A binder for this site on a WYL domain-containing protein, from a marine sediment metagenome, has to recognize a surface made mostly of loops, where greasy side chains, exposed backbone and charged groups lie close together. All the structures and changes in binding described here came from computation, not experiment.

The target sequence: MKLYNIASSLILEVASRNDIMDGMHQRRIMELYYDDDEDPGGKGRRWIQMYCYGISKAGNDVVRVYQVGGDTKTIQPGWKLFRVDRMNNLRKLSGTFDESKPLFNPNGDKDMINIHYITQFDN

The starting design, a 77-residue minibinder: SRRYRFRGREYSLGVRIKPVRYRGRPRYRLTASASTPEGSVTLRVILTPEQYAILSASREILLEFVLELAEDKMARQ

The two are predicted to dock like this:
């Protein structure tokens, strides 16, 4: 996707269900900008693997991700739970992942009351 | 929704913009649906007040912006 800037700020396209499902079905590495707080610090590009998509206990659409690179409030890769309404400019990269990260739960997510989709692995 | 020709393709396009509170700040949410015989996309964009002022300067500016986004999103699918 071509990123647009208007008034010196990125145009923020919020992730759709289709964007998430398409990336998850293909097990693609994804790029996005995540709105982590009211201050846009940490608003740089992030690269993630998406593992579980559902509804949190608070009633928000969420995705369990493993951040493999990019900007973060912490500088380490790791597991994160993203609110879909804060995921912006989500797009597929050419890379894929064929194996889950350690601690992946293929049966659900402890922080979700409802599951839309869990990434499937062959084997 | 209305029909528009853009870069040799005809789109059926609906666009709505409404003021919203986004993470406690005033913003505008642009929601658009765009379809062609080949497929369709939906878009949800959060605009700052300054971005909204620029995009709403004319109907043509807004429509071109939305159609470029829709075209790009269709190409990504």
């Amino acid at each position: 996707m071509k990123l647009y800037n208007i008034a010196s700020s990125l145009i923020l396209e919020v992730a759709s269900r289709n964007d998430i499902m398409d990336g998850m079905h293909q097990r693609r590495i994804m790029e996005l900008y995540y709105d982590d707080d009211e201050d846009p610090g940490g608003k740089g590009r992030r690269w993630i693997q998406m593992y579980c998509y559902g509804i949190s206990k608070a009633g928000n659409d969420v995705v369990r991700v493993y951040q493999v690179g990019g900007d973060t409030k912490t500088i380490q890769p790791g597991w994160k739970l993203f609110r879909v309404d804060r995921m912006n400019n989500l797009r597929k990269l050419s890379g894929t992942f064929d194996e889950s990260k350690p601690l992946f739960n293929p049966n659900g997510d402890k922080d979700m009351i409802n599951i839309h989709y869990i990434t499937q692995f062959d084997n | 929704s209305r029909r528009y020709r853009f870069r040799g393709r005809e789109y059926s396009l609906g666009v709505r913009i409404k003021p919203v509170r986004y993470r406690g700040r005033p913003r505008y949410r642009l929601t658009a649906s765009a379809s062609t015989p080949e497929g369709s996309v939906t878009l949800r964009v959060i605009l700052t007040p300054e971005q909204y002022a620029i995009l709403s300067a004319s109907r043509e500016i807004l429509l071109e912006f939305v159609l470029e986004l829709a075209e790009d999103k269709m190409a990504r699918q």

In the starting model, the binder's fourth strand formed backbone hydrogen bonds with target Leu12 and Val14, its helices lay against the target's N-terminal stretch, and a loop reached target Asp35. Each step mutated the running best, and its mutations were carried forward only if the prediction improved.

Step 1 was R23V/L43K/V45L. In the binder's loop, Arg23 had formed a salt bridge with target Asp35 and rested against Asp36 and Arg86. On its fourth strand, Leu43 and Val45 had only grazed the target around Glu13. The prediction was that these mutations weakened binding. No reliable bound arrangement emerged, so the loss could not be traced to any one of them.

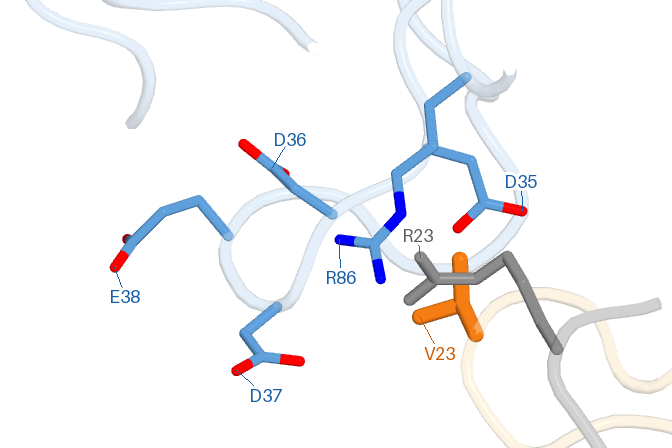
R23V near target Asp35, Asp36 and Arg86, with the old side chain gray, the new one orange and target residues blue. Throughout, dashed lines are the polar contacts of just the one model drawn; the text counts only contacts that most of the models share.

Step 2, L43I, changed only the strand leucine that had brushed target Glu13. With it applied, predicted binding was reduced. The complex was too uncertain to show new contacts. Isoleucine branches closer to the backbone than leucine and may have fitted the binder's own packing less well, but so faint a target contact explained little.

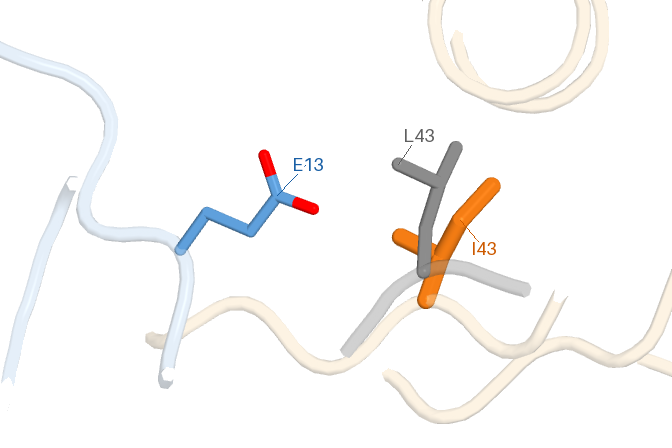
L43I beside target Glu13.

Step 3 made L69P/K73D in the binder's second helix, where Leu69 had leaned on target Tyr4 and Lys73 had paired with target Glu13 and Asp19. With these in place, computed binding fell sharply, and the binder could not be placed reliably. Either mutation could have been responsible: proline interrupts a helix's hydrogen bonding, and aspartate would set a negative charge against acidic partners.

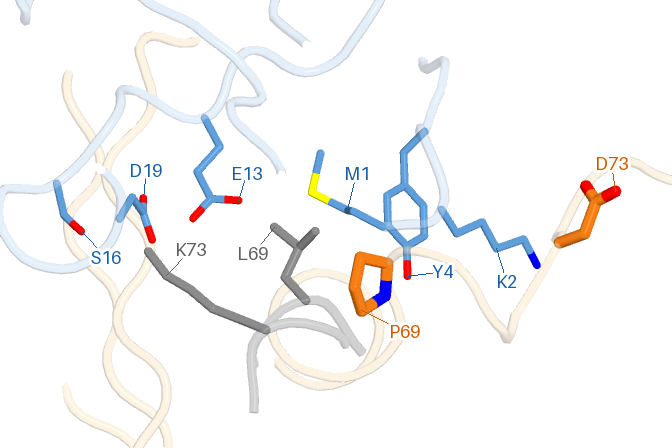
K73D and L69P laid onto the earlier design's pose, with target Tyr4, Glu13 and Asp19.

Step 4 was E50S/Q51N/K73Q. In the binder's first helix, Glu50 had touched target Ala7, and Gln51 had hydrogen-bonded to the backbone of target Ile6, Ser9 and Leu10. Binder Lys73 had held target Glu13 and Asp19. The predicted consequence for complex formation was a large loss, with no dependable geometry. Asparagine may have been too short to reach that backbone, and neutral glutamine could not replace lysine's charge.

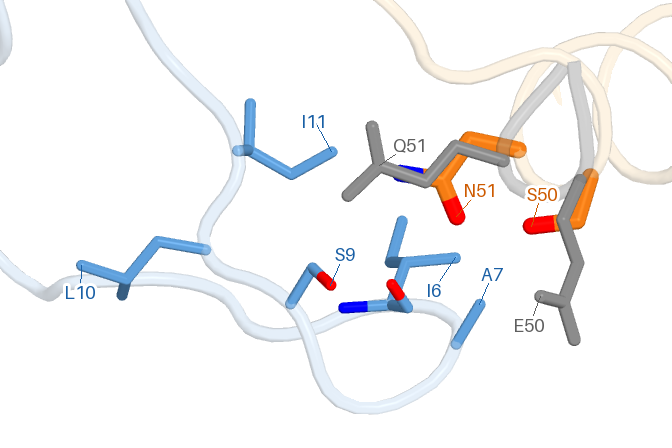
Q51N and E50S laid onto the earlier design's pose, with target Ile6, Ala7, Ser9 and Leu10.

Step 5, R23W/V45I, replaced the loop arginine lying by target Asp35 and Arg86, and the strand valine that had skimmed target Ile11, Leu12 and Glu13. The pair was predicted to strengthen binding and became the running best. Binder Trp23 lay against target Asp35, Asp36 and Arg86, while Ile45 made fuller contact with valine's former neighbors. Closer packing, relief of repulsion from target Arg86, or both may have outweighed the lost salt bridge.

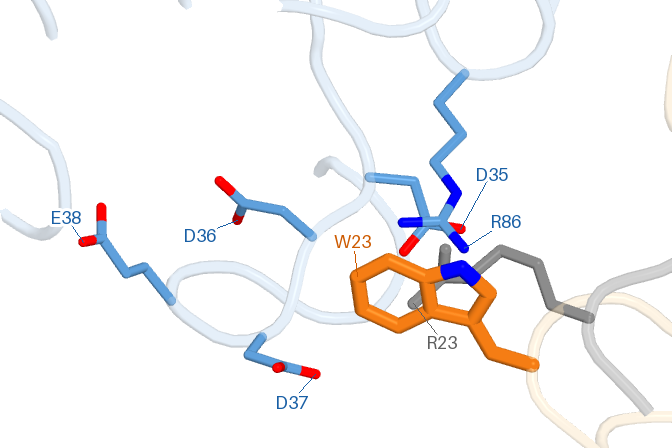
R23W with target Asp35, Asp36 and Arg86.

Step 6 was R25I, in the binder's third strand, where Arg25 had formed a salt bridge with target Asp35. With this mutation applied, modelled binding was greatly reduced. The isoleucine found no lasting contact with the target, suggesting that arginine's reach and positive charge mattered here.

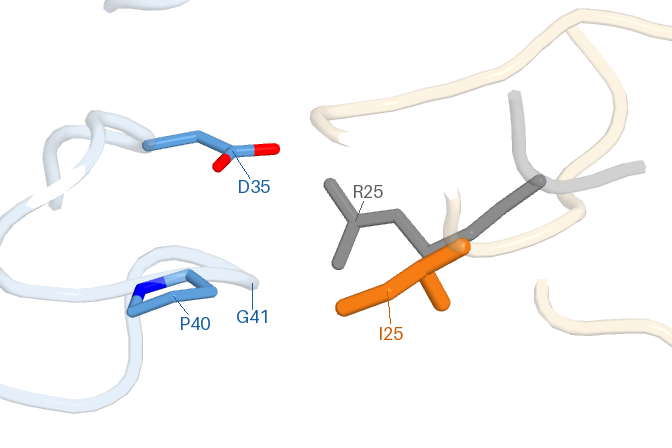
R25I with target Asp35, Pro40 and Gly41.

Step 7 combined W23S/S35A/T42D. Binder Trp23 had covered target Asp35, Asp36 and Arg86. In the binder's strands, Ser35 had lacked a regular partner and Thr42 had just reached target Glu13. With these in place, predicted binding rose, and all three were kept. Binder Ser23 hydrogen-bonded to target Asp35, while Ala35 and Asp42 made no persistent contact. Elsewhere, binder Glu68 gained a salt bridge with target Lys2, and binder Ile45 drew away from target Leu12. A small hydrogen-bond donor plausibly suited the acidic loop, though its share of the gain was not isolated.

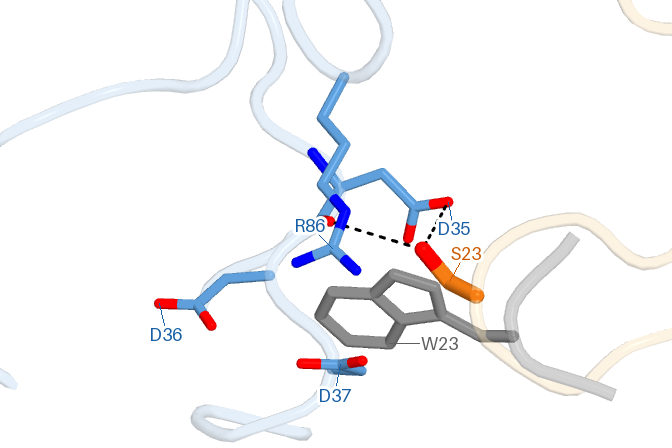
W23S with target Asp35, Asp36, Asp37 and Arg86.

Step 8 was L47F/L55K/R76W. Binder Leu47, on the fourth strand, had grazed target Ile11. In the binder's helices, Leu55 had rested on target Ile6, and Arg76 had touched target Met1 and paired with Glu13. The computed effect on complex formation was a large loss, and the docking became uncertain. Placing lysine against a hydrophobic side chain and giving up a salt bridge were both plausible costs.

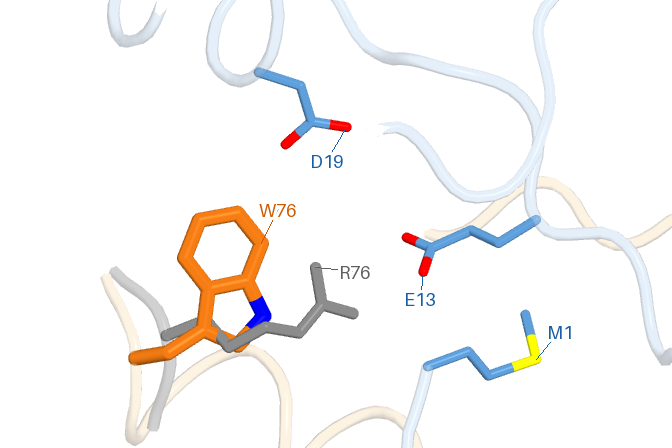
R76W with target Met1, Glu13 and Asp19.

Step 9, R9Q, changed an arginine in the binder's second strand that had made no sustained contact with the target. The prediction was that it strengthened binding, and it joined the running best. The glutamine made no such contact either, so the interface did not explain the gain.

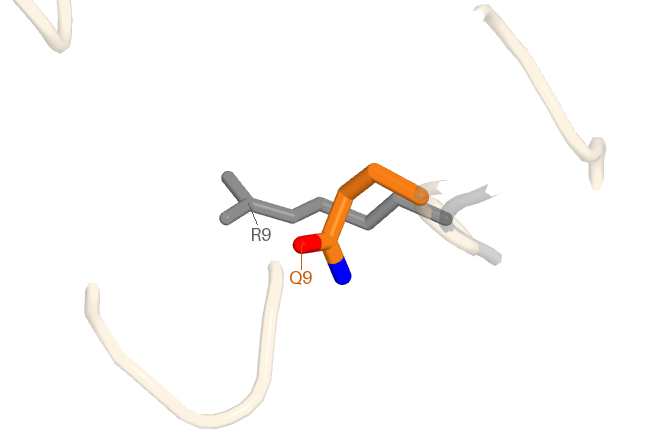
R9Q, with no target residue close enough to be drawn.

Step 10, S23R, restored the original loop arginine in place of the serine bonded to target Asp35. With it applied, expected binding was much reduced. The arginine formed salt bridges with target Asp35 and Asp37 but sat near target Arg86. The binder also shifted, gaining contacts with target Leu12 and Asn18 while its Gln51 lost hold of target Ile6. Charge repulsion and this displacement probably cost more than the new bridges supplied.

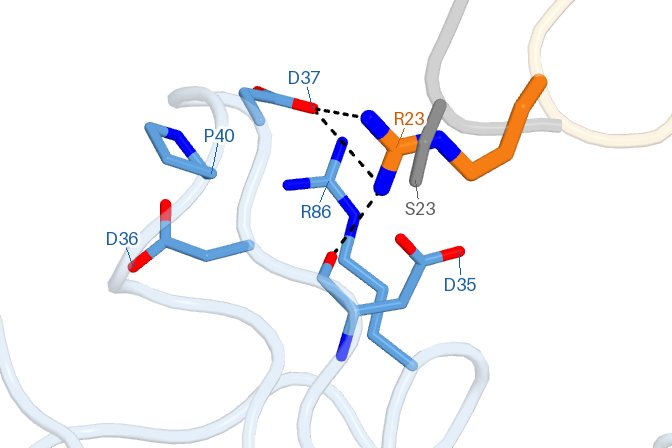
S23R with target Asp35, Asp37 and Arg86.

Step 11 was R44M/I54V/D72E. The binder's strand residue Arg44 had paired backbones with target Val14, while its helical Ile54 had touched target Ile6 and Ala7, and its Asp72 had bonded to the backbone of target Lys2. With these in place, computed binding fell. Binder Met44 and Glu72 preserved the old contacts, the latter adding a hydrogen bond to target Tyr4. However, binder Val54 no longer reached target Ala7, and binder Ser23 lost its bond to target Asp35, either of which may have tipped the balance.

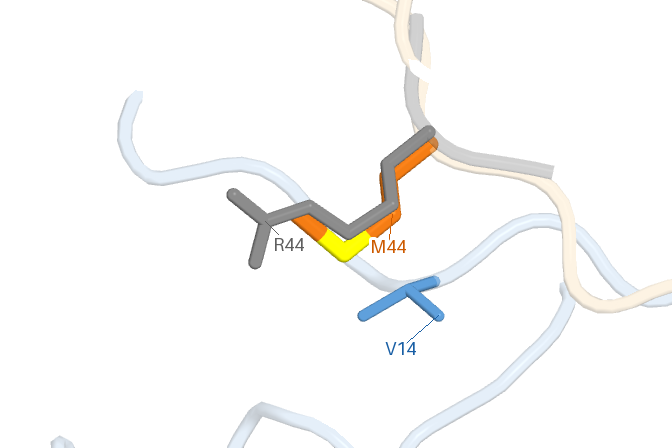
R44M beside target Val14.

Step 12, L47F/L55V/L69N, replaced binder leucines that had, respectively, brushed target Ile11, pressed on Ile6 and lain against Tyr4. The predicted result for the complex was a large loss. The phenylalanine had no stable partner, the valine scarcely reached target Ile6, and the asparagine only skimmed target Leu3. Binder Glu68 also stopped packing against target Tyr4. Thinner nonpolar cover over target Tyr4 and Ile6 was the likely cause.

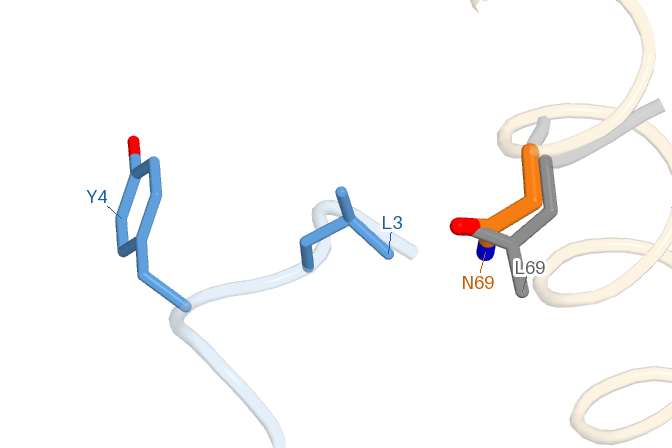
L69N with target Leu3 and Tyr4.

Step 13 was E68I, in the second helix, where binder Glu68 had both hydrogen-bonded to and rested against target Tyr4. This mutation was predicted to weaken binding greatly. The isoleucine merely grazed target Leu3, and although new contacts appeared elsewhere, binder Gln51 lost its bonds to the backbone of target Ile6 and Ser9. Glutamate, able to accept a hydrogen bond from tyrosine, may have helped position that whole stretch.

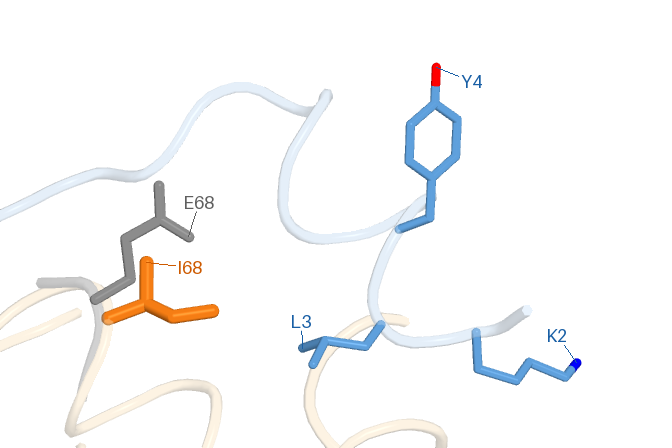
E68I with target Lys2, Leu3 and Tyr4.

Step 14 made E50K/R76K. Binder Glu50 had by now only brushed target Ala7, whereas binder Arg76 had lain on target Met1 and paired with Glu13. With both applied, predicted binding was sharply reduced, leaving no trustworthy arrangement to inspect. Lysine may have been a poor substitute for arginine's broad, flat charged group, but the charge reversal at position 50 could equally have been responsible.

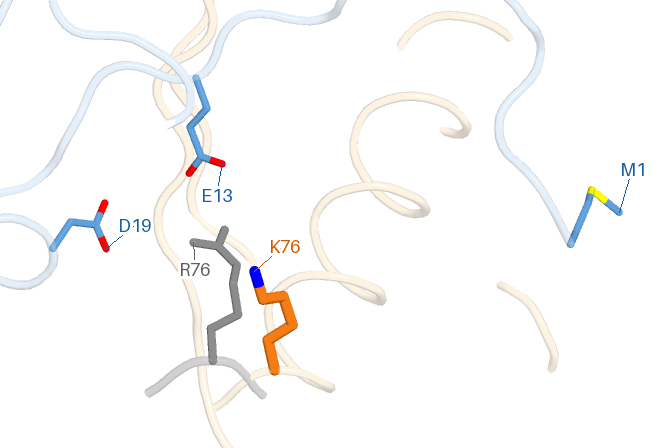
R76K with target Met1, Glu13 and Asp19.

Step 15 was Y22N/R25K/E68N. Binder Tyr22, on the second strand, had touched target Asp35 and hydrogen-bonded to Asn88 and the Asp85 backbone. Binder Arg25 had engaged target Asp35 and Pro40, and binder Glu68 had held target Tyr4. With these in place, modelled binding fell steeply. The new side chains made only glancing contact with target Asp35, Pro40 and Tyr4, respectively, and binder Gln51 again lost its backbone bonds. Each replacement was shorter, suggesting that polarity without reach was insufficient.

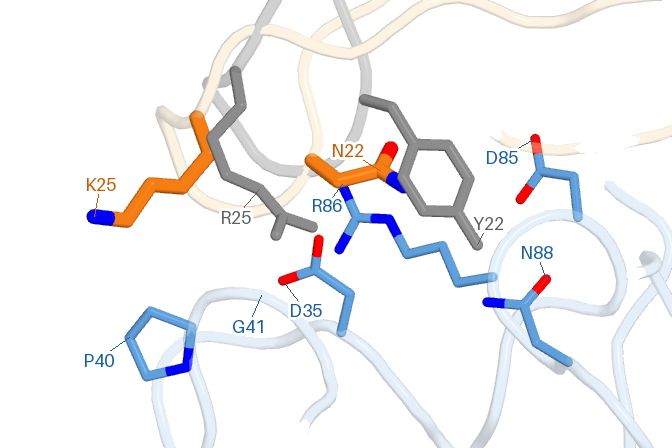
Y22N and R25K with target Asp35, Pro40, Asp85 and Asn88.

Step 16 was I46V/K73E. On the fourth strand, binder Ile46 had paired backbones with target Leu12 and leaned on Val14, while binder Lys73 had bridged target Glu13 and Asp19. The expected consequence for complex formation was a large loss, with no well-defined placement. Valine could still offer the same backbone bond, so an acid facing acids was the likelier, though unproven, cause.

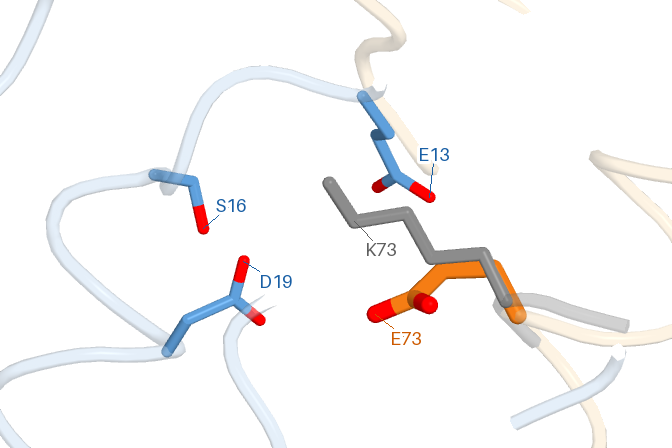
K73E laid onto the earlier design's pose, with target Glu13, Ser16 and Asp19.

Step 17 combined R25V/L43K/E68L. These binder residues had, in turn, paired with target Asp35, skimmed Glu13 and bonded to Tyr4. The prediction was that the mutations weakened binding severely, and the new contacts could not be read with confidence. The result agreed with steps 6 and 13, where a nonpolar side chain at either 25 or 68 had been costly alone.

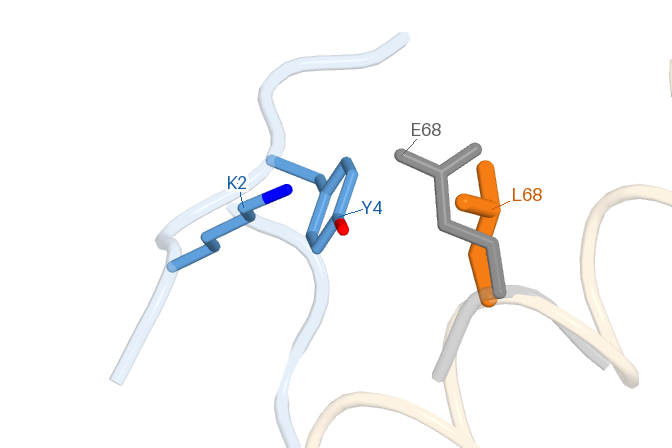
E68L laid onto the earlier design's pose, with target Lys2 and Tyr4.

Step 18 was L55F/F65S. Binder Leu55 had touched target Ile6, and binder Phe65, in the second helix, had nestled among target Tyr4, Ile6 and Ile11. With these applied, computed binding was greatly reduced. The new phenylalanine still met target Ile6, but the serine hardly reached it. Losing the ring at 65 probably hollowed out the hydrophobic cluster, although crowding at 55 could not be excluded.

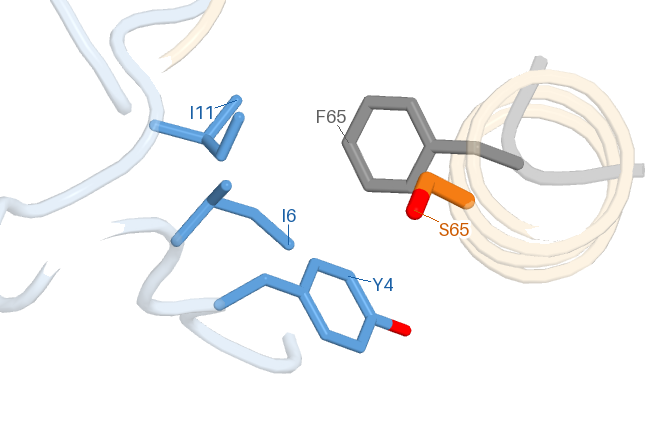
F65S with target Tyr4, Ile6 and Ile11.

The best design overall was the one from step 9. It carried R9Q/R23S/S35A/T42D/V45I relative to the start and was predicted to bind far better, with a confidently modelled interface.

Its sequence: SRRYRFRGQEYSLGVRIKPVRYSGRPRYRLTASAATPEGSVDLRIILTPEQYAILSASREILLEFVLELAEDKMARQ

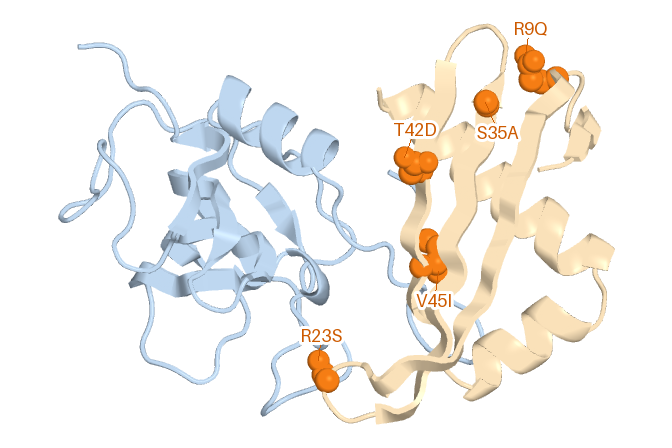
The whole final complex, with the target pale blue, the binder pale orange and the side chains that differ from the start as orange spheres.

The predictions favored a binder that paired its backbone at positions 44 and 46 with target Val14 and Leu12, and covered target Tyr4, Ile6 and Ile11 with ample hydrophobic side chains at 54, 55, 65 and 69. Around that patch, they favored long polar residues on the binder: Gln51 for the target backbone, Glu68 for target Tyr4, and Tyr22 for target Asp85 and Asn88. The target's acids were best met by positive charges, with binder Arg25 at target Asp35, Lys73 at target Glu13 and Asp19, and Arg76 at target Glu13. At binder position 23, however, close to target Arg86, a small neutral hydrogen-bond donor fared best.

Among these contacts, the evidence was firmest for binder Ser23, Arg25 and Glu68, each mutated alone, while the rest depended on combined mutations and modelled geometry. The predictions argued against arginine at 23, isoleucine for leucine at 43, nonpolar replacements at 25 or 68, and an acid at 73, as well as shorter, charged or helix-breaking residues in the hydrophobic patch.